The target was a heavy-metal-associated domain-containing protein from Sulfobacillus thermosulfidooxidans, or possibly one domain of it: MVKVQTFTVVGDEKLHCASCEARVGKALRRIPGVHSVIADHQTQKIEVTFSLNETAEEVIQDRLEALGYQVKVEVSS

The starting binder was a 123-residue nanobody (VHH): QVQLVETGGGLVQAGGSLRLSCAASGSISLIYAMGWFRQAPGKEREFVATIRWRTGSTYYADSVKGRFTISRDNGKNMVYLQMHSLKPEDTAIYYCAADVLIDRDTLDFEYYWGQGTQVTVSS

Predicted complex (target, then binder):
Amino acid sequence: MVKVQTFTVVGDEKLHCASCEARVGKALRRIPGVHSVIADHQTQKIEVTFSLNETAEEVIQDRLEALGYQVKVEVSS
Amino acid sequence: QVQLVETGGGLVQAGGSLRLSCAASGSISLIYAMGWFRQAPGKEREFVATIRWRTGSTYYADSVKGRFTISRDNGKNMVYLQMHSLKPEDTAIYYCAADVLIDRDTLDFEYYWGQGTQVTVSS
């Protein structure tokens, strides 16, 4: 099963440019089961498409925190 | 390069328990996290559990929460998966995995995988 989950960057460290978007995308795609990542420095949203059986949103959130970003998970998903 | 060796698999009756072990060796100074995945015949690989190496924080798949516990041995580069209340659906090859930070400047990560150990739960 595939899920699309959006994370919003809420901490002091924000996405600033396309290079930040690319770094986030690269790091998340290395996680087994992550299929696509769309990060947008204008909206501060990171949209991740992943396999629910191969990873969890908590693992994705932990990687974002390792990169220096504090995020919240959108509850409407 | 990191090498991972799993032990502790076997045959057990439903409701039983097993403890899996994974030993890491090689260039281990940059391990970020270790964990377990499993793959049953004819199914996709499934995430089971992970533990953050430096902090000890743990994450579990919903299918195993409350039944499985991941832990590590400080100083021995060992990770363990304690499995209780085993079900036939837990039958799979269990793989140890390591998430390694390979370049600090670019924050590049790479996963390393063990050979797997068979766990069979009979009904």

The site comprised helical target residues from R23 to R30 and from E58 to L67, with nearby loop residues including P32 and N53 to A56. Numbering is sequential along each chain and follows no antibody scheme. All structures and binding outcomes here were computed, and none was measured in an assay.

## Mutant 1: Y32T

The Y32T mutant was predicted to bind more avidly than the starting design, and became the current lead. The starting nanobody had no reliable placement on the target, whereas the mutant settled with T32, in CDR1, against target A66. Threonine's methyl group can suit such a small nonpolar surface, but without an earlier pose to compare, the cause remained uncertain.

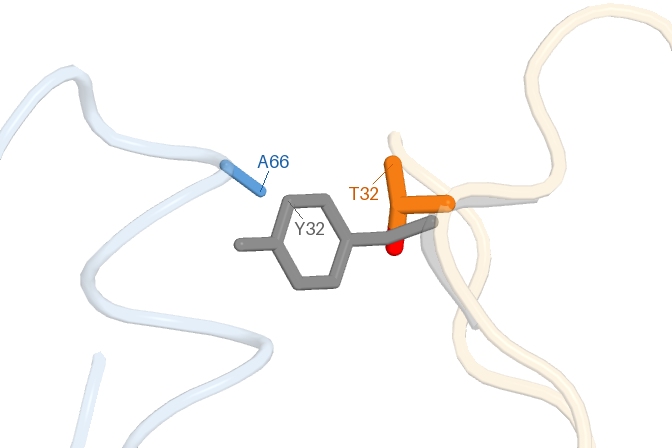
Y32T beside target A66, with the old binder laid onto the new pose, the old side chain gray, the new one orange and target residues blue. These views use one predicted model apiece and draw its polar contacts as dashes; the description keeps to bonds found in a majority of the models.

## Mutant 2: R104L, D105A

The R104L/D105A variant looked, in prediction, like a far worse binder than the current lead, and was dropped. Neither CDR3 residue had touched the target consistently, yet the mutant could no longer be placed with confidence. The contacts did not explain this.

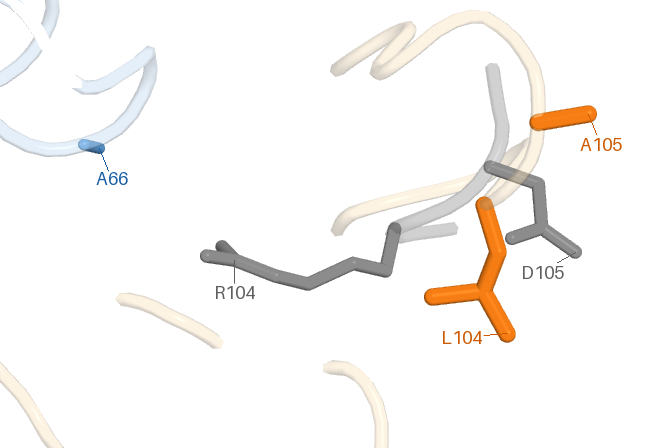
R104L and D105A, shown with target A66.

## Mutant 3: T32Y, Y59F, L107G

Judged against the current lead, the T32Y/Y59F/L107G variant's predicted hold was firmer, and all three swaps were kept. The restored Y32 still lay against target A66. In CDR2, F59 added target A56 and V59 to the existing E58 contact. In CDR3, L107 had rested on target R23 and L67, whereas glycine only grazed that area.

The pose shifted. Binder A33 left target D62, and binder F37 left target T55 and V59. Framework residues R45 and F47 gained backbone hydrogen bonds to target N53, and F47 met target E54. Removing the leucine may have allowed this reseating, but no swap was tested alone.

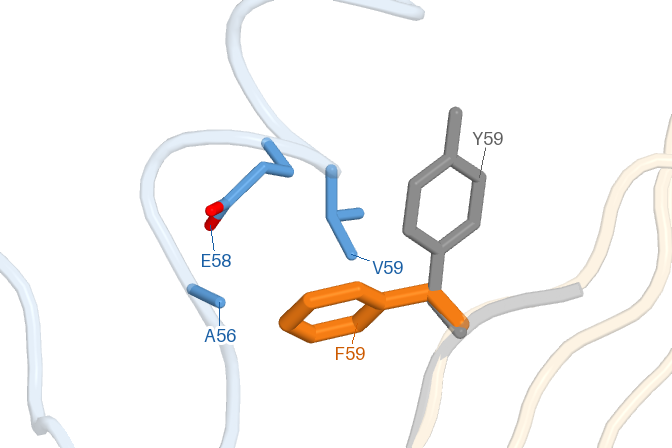
Y59F with target A56, E58 and V59, the old binder laid onto the new pose.

## Mutant 4: T55G, R104L

Following T55G and R104L, the binder was expected to bind more strongly, and both were carried forward. Position 55, in CDR2, made no lasting contact in either form. L104 kept the backbone hydrogen bond to target R23 and traded arginine's bond to the target A66 backbone for packing against target L67, a natural nonpolar partner. Binder D108 gained a salt bridge to target R30, while binder R52 stopped packing against target D62. R104L had also been in mutant 2, so its effect probably depended on the pose or the accompanying swaps.

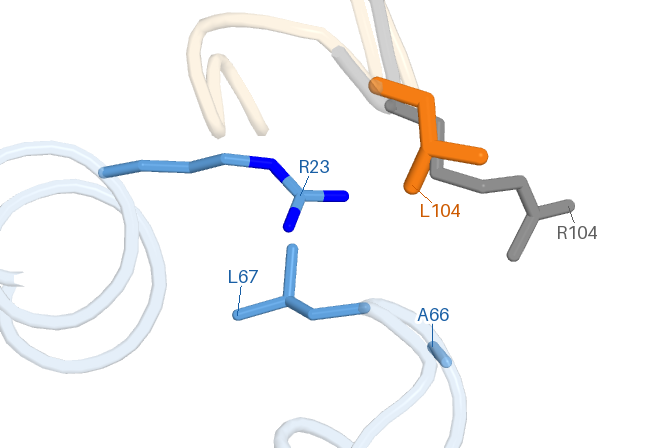
R104L with target R23, A66 and L67.

## Mutant 5: D105Q

In the D105Q variant, predicted recognition of the target was essentially intact, and the current lead kept D105. Both residues bonded to target R23 through their backbone, which probably explained why losing the side-chain charge mattered little.

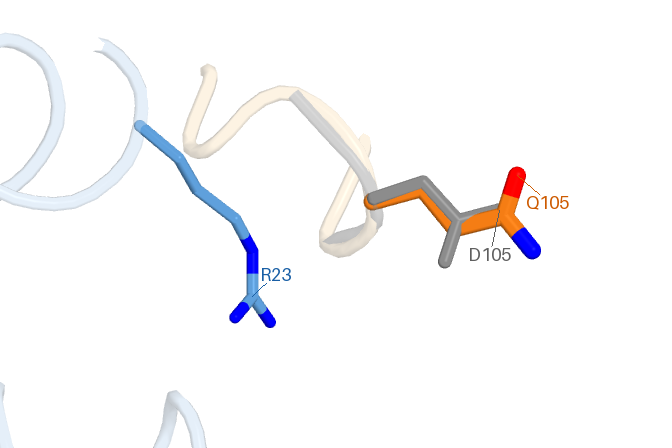
D105Q with target R23.

## Mutant 6: D108F, F109Y, Y111R

The D108F/F109Y/Y111R mutant was predicted to bind far less avidly than the current lead, and was discarded. In the lead's CDR3, D108 lay against target K26 and paired with R30, F109 nestled among target A27, R30 and R63, and Y111 covered target P32. The mutant had no dependable pose. Removing an acid and adding an arginine near this basic surface may have been costly, as may disturbing the aromatic packing.

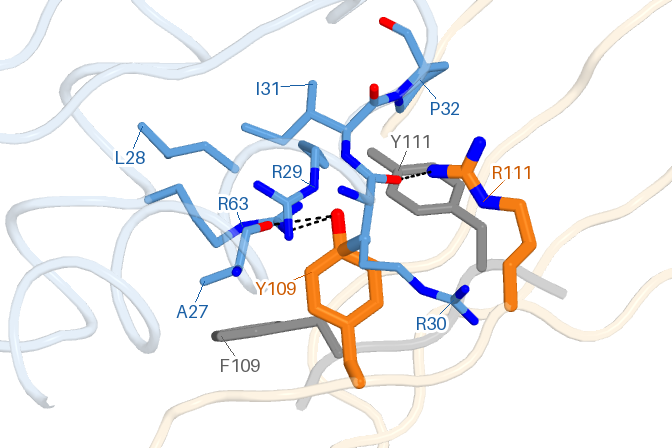
F109Y and Y111R with target residues A27 to P32 and R63.

## Mutant 7: F59Y

The modelled F59Y variant looked like neither a better nor a worse binder than the current lead, so F59 stayed. Either ring rested against target E58 and D62, suggesting that the hydroxyl made little difference in this pose.

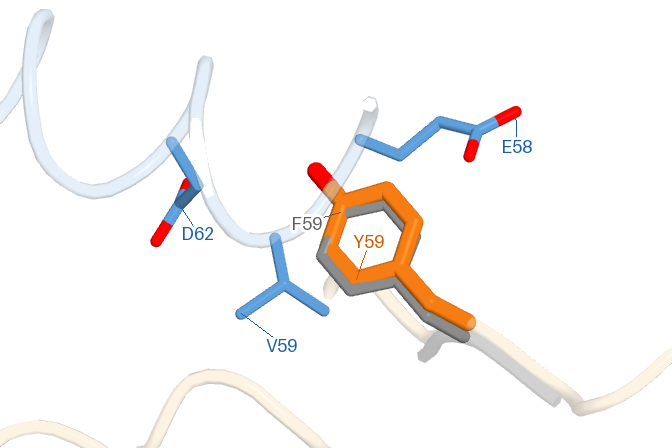
F59Y with target E58, V59 and D62.

## Mutant 8: T106I

Against the current lead, the T106I variant's computed hold was firmer, and the swap was adopted. Threonine and isoleucine alike only brushed target R23 and K26. Isoleucine keeps the branched shape while shedding a hydroxyl, but the contacts gave no clear reason for the gain.

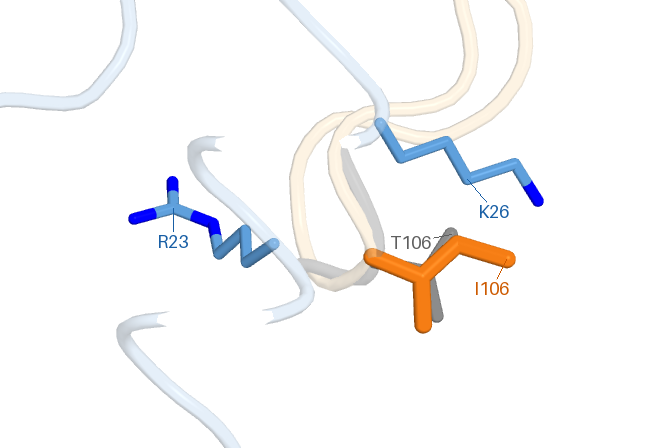
T106I with target R23 and K26.

## Mutant 9: Y32T, G107K, F109M

Following Y32T, G107K and F109M, the binder was expected to bind much more weakly, and the current lead stood. In the lead, Y32 hydrogen-bonded to target D62, G107 bonded backbone to backbone with target A27, and F109 pressed against target A27 and R63. No convincing complex emerged for the mutant. Shorter reach at 32, crowding at 107 or the missing ring at 109 could each have contributed.

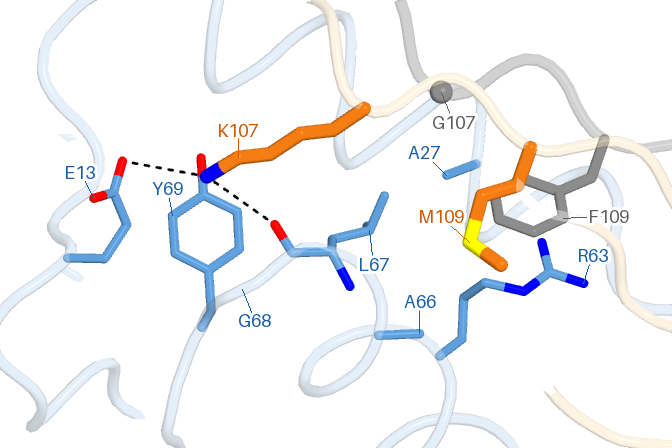
F109M and G107K with target residues including A27, R63, A66 and L67.

## Mutant 10: G107R, F109I, Y111R

In the G107R/F109I/Y111R variant, predicted recognition was far poorer, and none of the swaps was kept. The binder again lacked a trustworthy placement. A long side chain replaced glycine beside target A27, and the rings lying on target A27, R63 and P32 were removed. Added positive charge may also have been unwelcome near target R23 and R30.

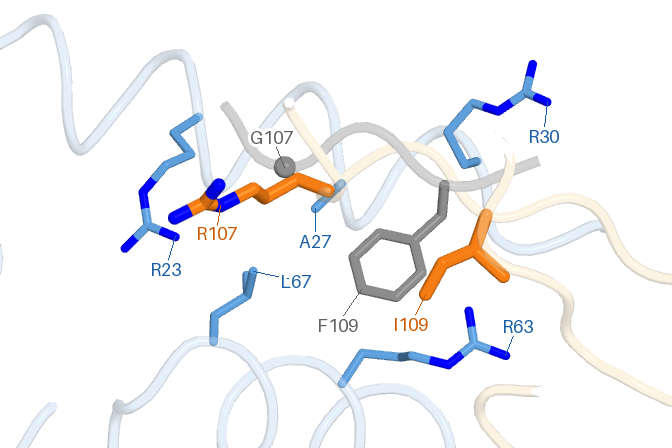
G107R and F109I with target R23, A27, R30, R63 and L67.

## Mutant 11: T50Q

The T50Q mutant was predicted to bind more avidly than the current lead, and replaced it. In CDR2, threonine had scarcely reached target V59, whereas the longer glutamine packed against it, probably filling a gap. In the framework, F37 gained contact with target E54, and F47 exchanged target T55 for A56.

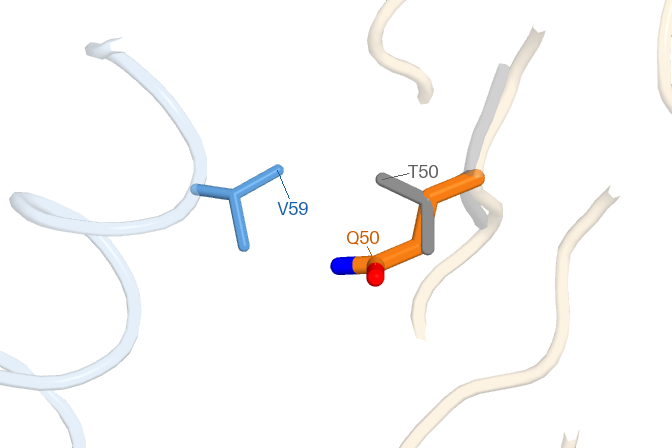
T50Q with target V59.

## Mutant 12: G107S

The modelled G107S variant looked like a far worse binder than the current lead, which retained glycine. Serine leaned on target R23, but the backbone bond to target A27 vanished, as did the bond from binder L104 to target R23. Framework F37 and R45 lost their packing against target E54, and new contacts with target N53, T55 and V59 did not compensate. Glycine probably allowed a close approach or backbone conformation that even a small side chain upset.

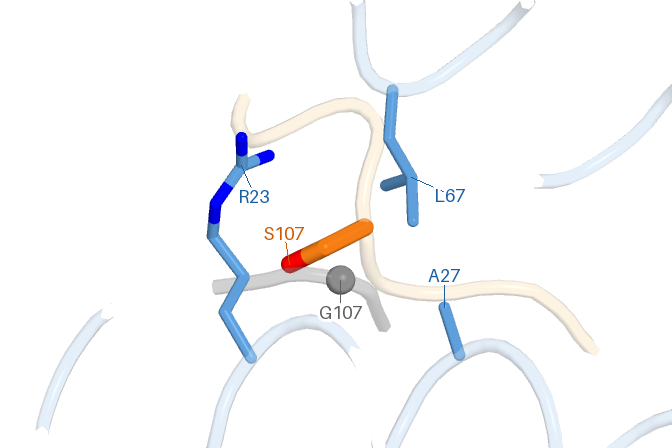
G107S with target R23, A27 and L67.

## Mutant 13: A33S, S57T, D105A

Judged against the current lead, the A33S/S57T/D105A variant's predicted hold was firmer, and all three swaps were retained. Positions 33 in CDR1 and 57 in CDR2 had no persistent target contact before or after, and A105 preserved the backbone bond to target R23. Binder F59 gained packing against target V59, so the benefit may have been indirect, with no single swap clearly responsible.

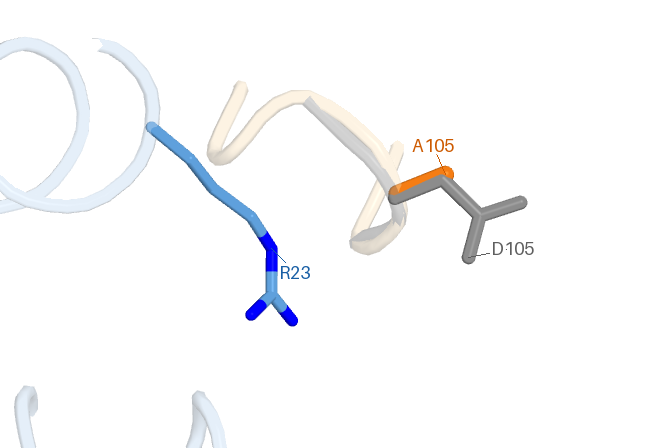
D105A with target R23.

## Mutant 14: D108E

Following D108E, the binder was expected to bind about as strongly as before, and D108 stayed. The longer glutamate still lay against target K26, but its salt bridge went to that lysine instead of target R30. Either basic partner seemed to serve.

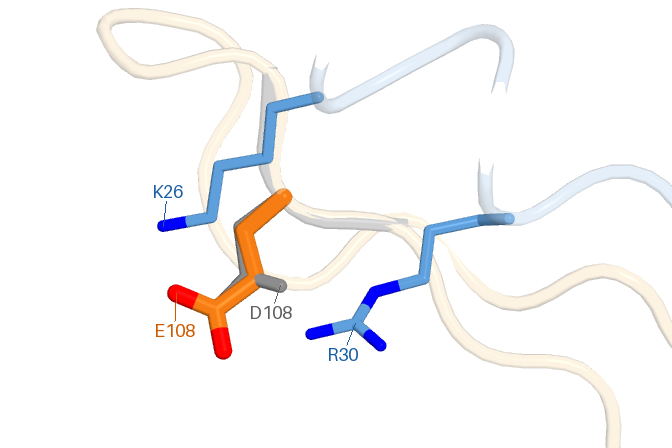
D108E with target K26 and R30.

## Mutant 15: Y32L

In the Y32L variant, predicted recognition was poorer, and the current lead kept tyrosine. Leucine lost both the hydrogen bond to target D62 and the packing against target A66. Gains elsewhere, from binder E44 and R45 to target N53 and from binder F109 to target L67, did not offset this. Although threonine had outperformed tyrosine in the starting design, this later pose apparently made use of tyrosine's reach and hydroxyl.

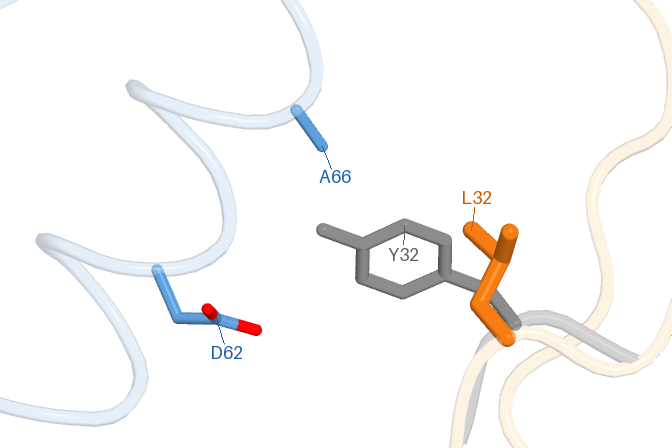
Y32L with target D62 and A66.

## Mutant 16: Q50N, D108T

The Q50N/D108T mutant was predicted to bind less avidly than the current lead, and was set aside. The shorter N50 no longer held contact with target V59. Neutral T108 hydrogen-bonded to target K26 but gave up the salt bridge to target R30, and binder G107 lost its bond to target A27. Lost reach, lost charge or both may have been responsible.

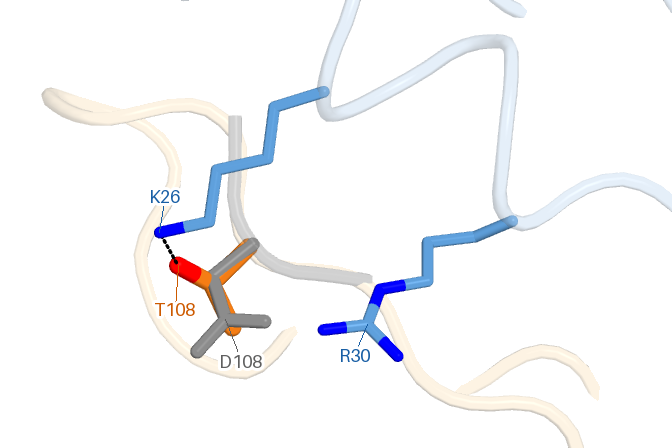
D108T with target K26 and R30.

## The final design

The best design was mutant 13, predicted to bind far better than the start, with a confidently modelled interface. It carried A33S, T50Q, T55G, S57T, Y59F, R104L, D105A, T106I and L107G: QVQLVETGGGLVQAGGSLRLSCAASGSISLIYSMGWFRQAPGKEREFVAQIRWRGGTTFYADSVKGRFTISRDNGKNMVYLQMHSLKPEDTAIYYCAADVLIDLAIGDFEYYWGQGTQVTVSS

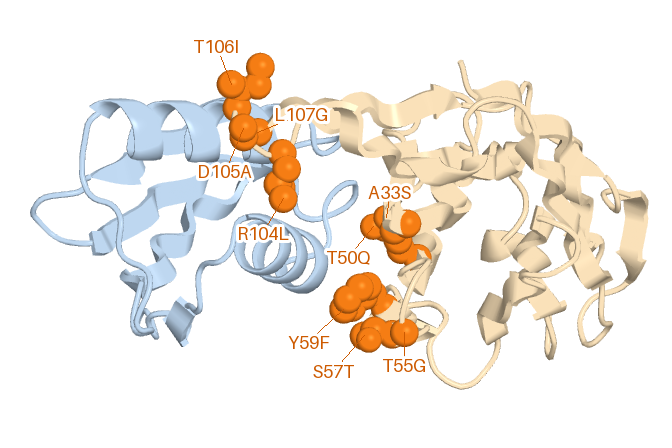
The whole final complex, with the target pale blue, the binder pale orange and side chains that differ from the start as orange spheres.

The predictions favored a CDR3 whose backbone lay close to the target's basic helix, with binder positions 104 and 105 bonding to R23, 107 to A27 and 109 to R30. Glycine at 107 was the clearest preference, while 105 tolerated varied side chains. Leucine at 104 met target L67, either acid served at 108, and aromatic F109 and Y111 covered target A27, R63 and P32, though these rings were never swapped alone.

Along the target's other helix, the predictions favored tyrosine at binder position 32 for D62 and A66, glutamine's reach at 50 for V59, and phenylalanine or tyrosine at 59. Binder R52 and D99 formed salt bridges with target D62 and R63, respectively, and framework F37, R45, F47 and W113 engaged the target's loops, but none of these was varied. The predictions argued against a side chain at 107 or leucine at 32 and, less certainly because the swaps came in groups, against shortening 50, neutralizing 108, replacing the CDR3 rings or adding positive charge near the basic helix.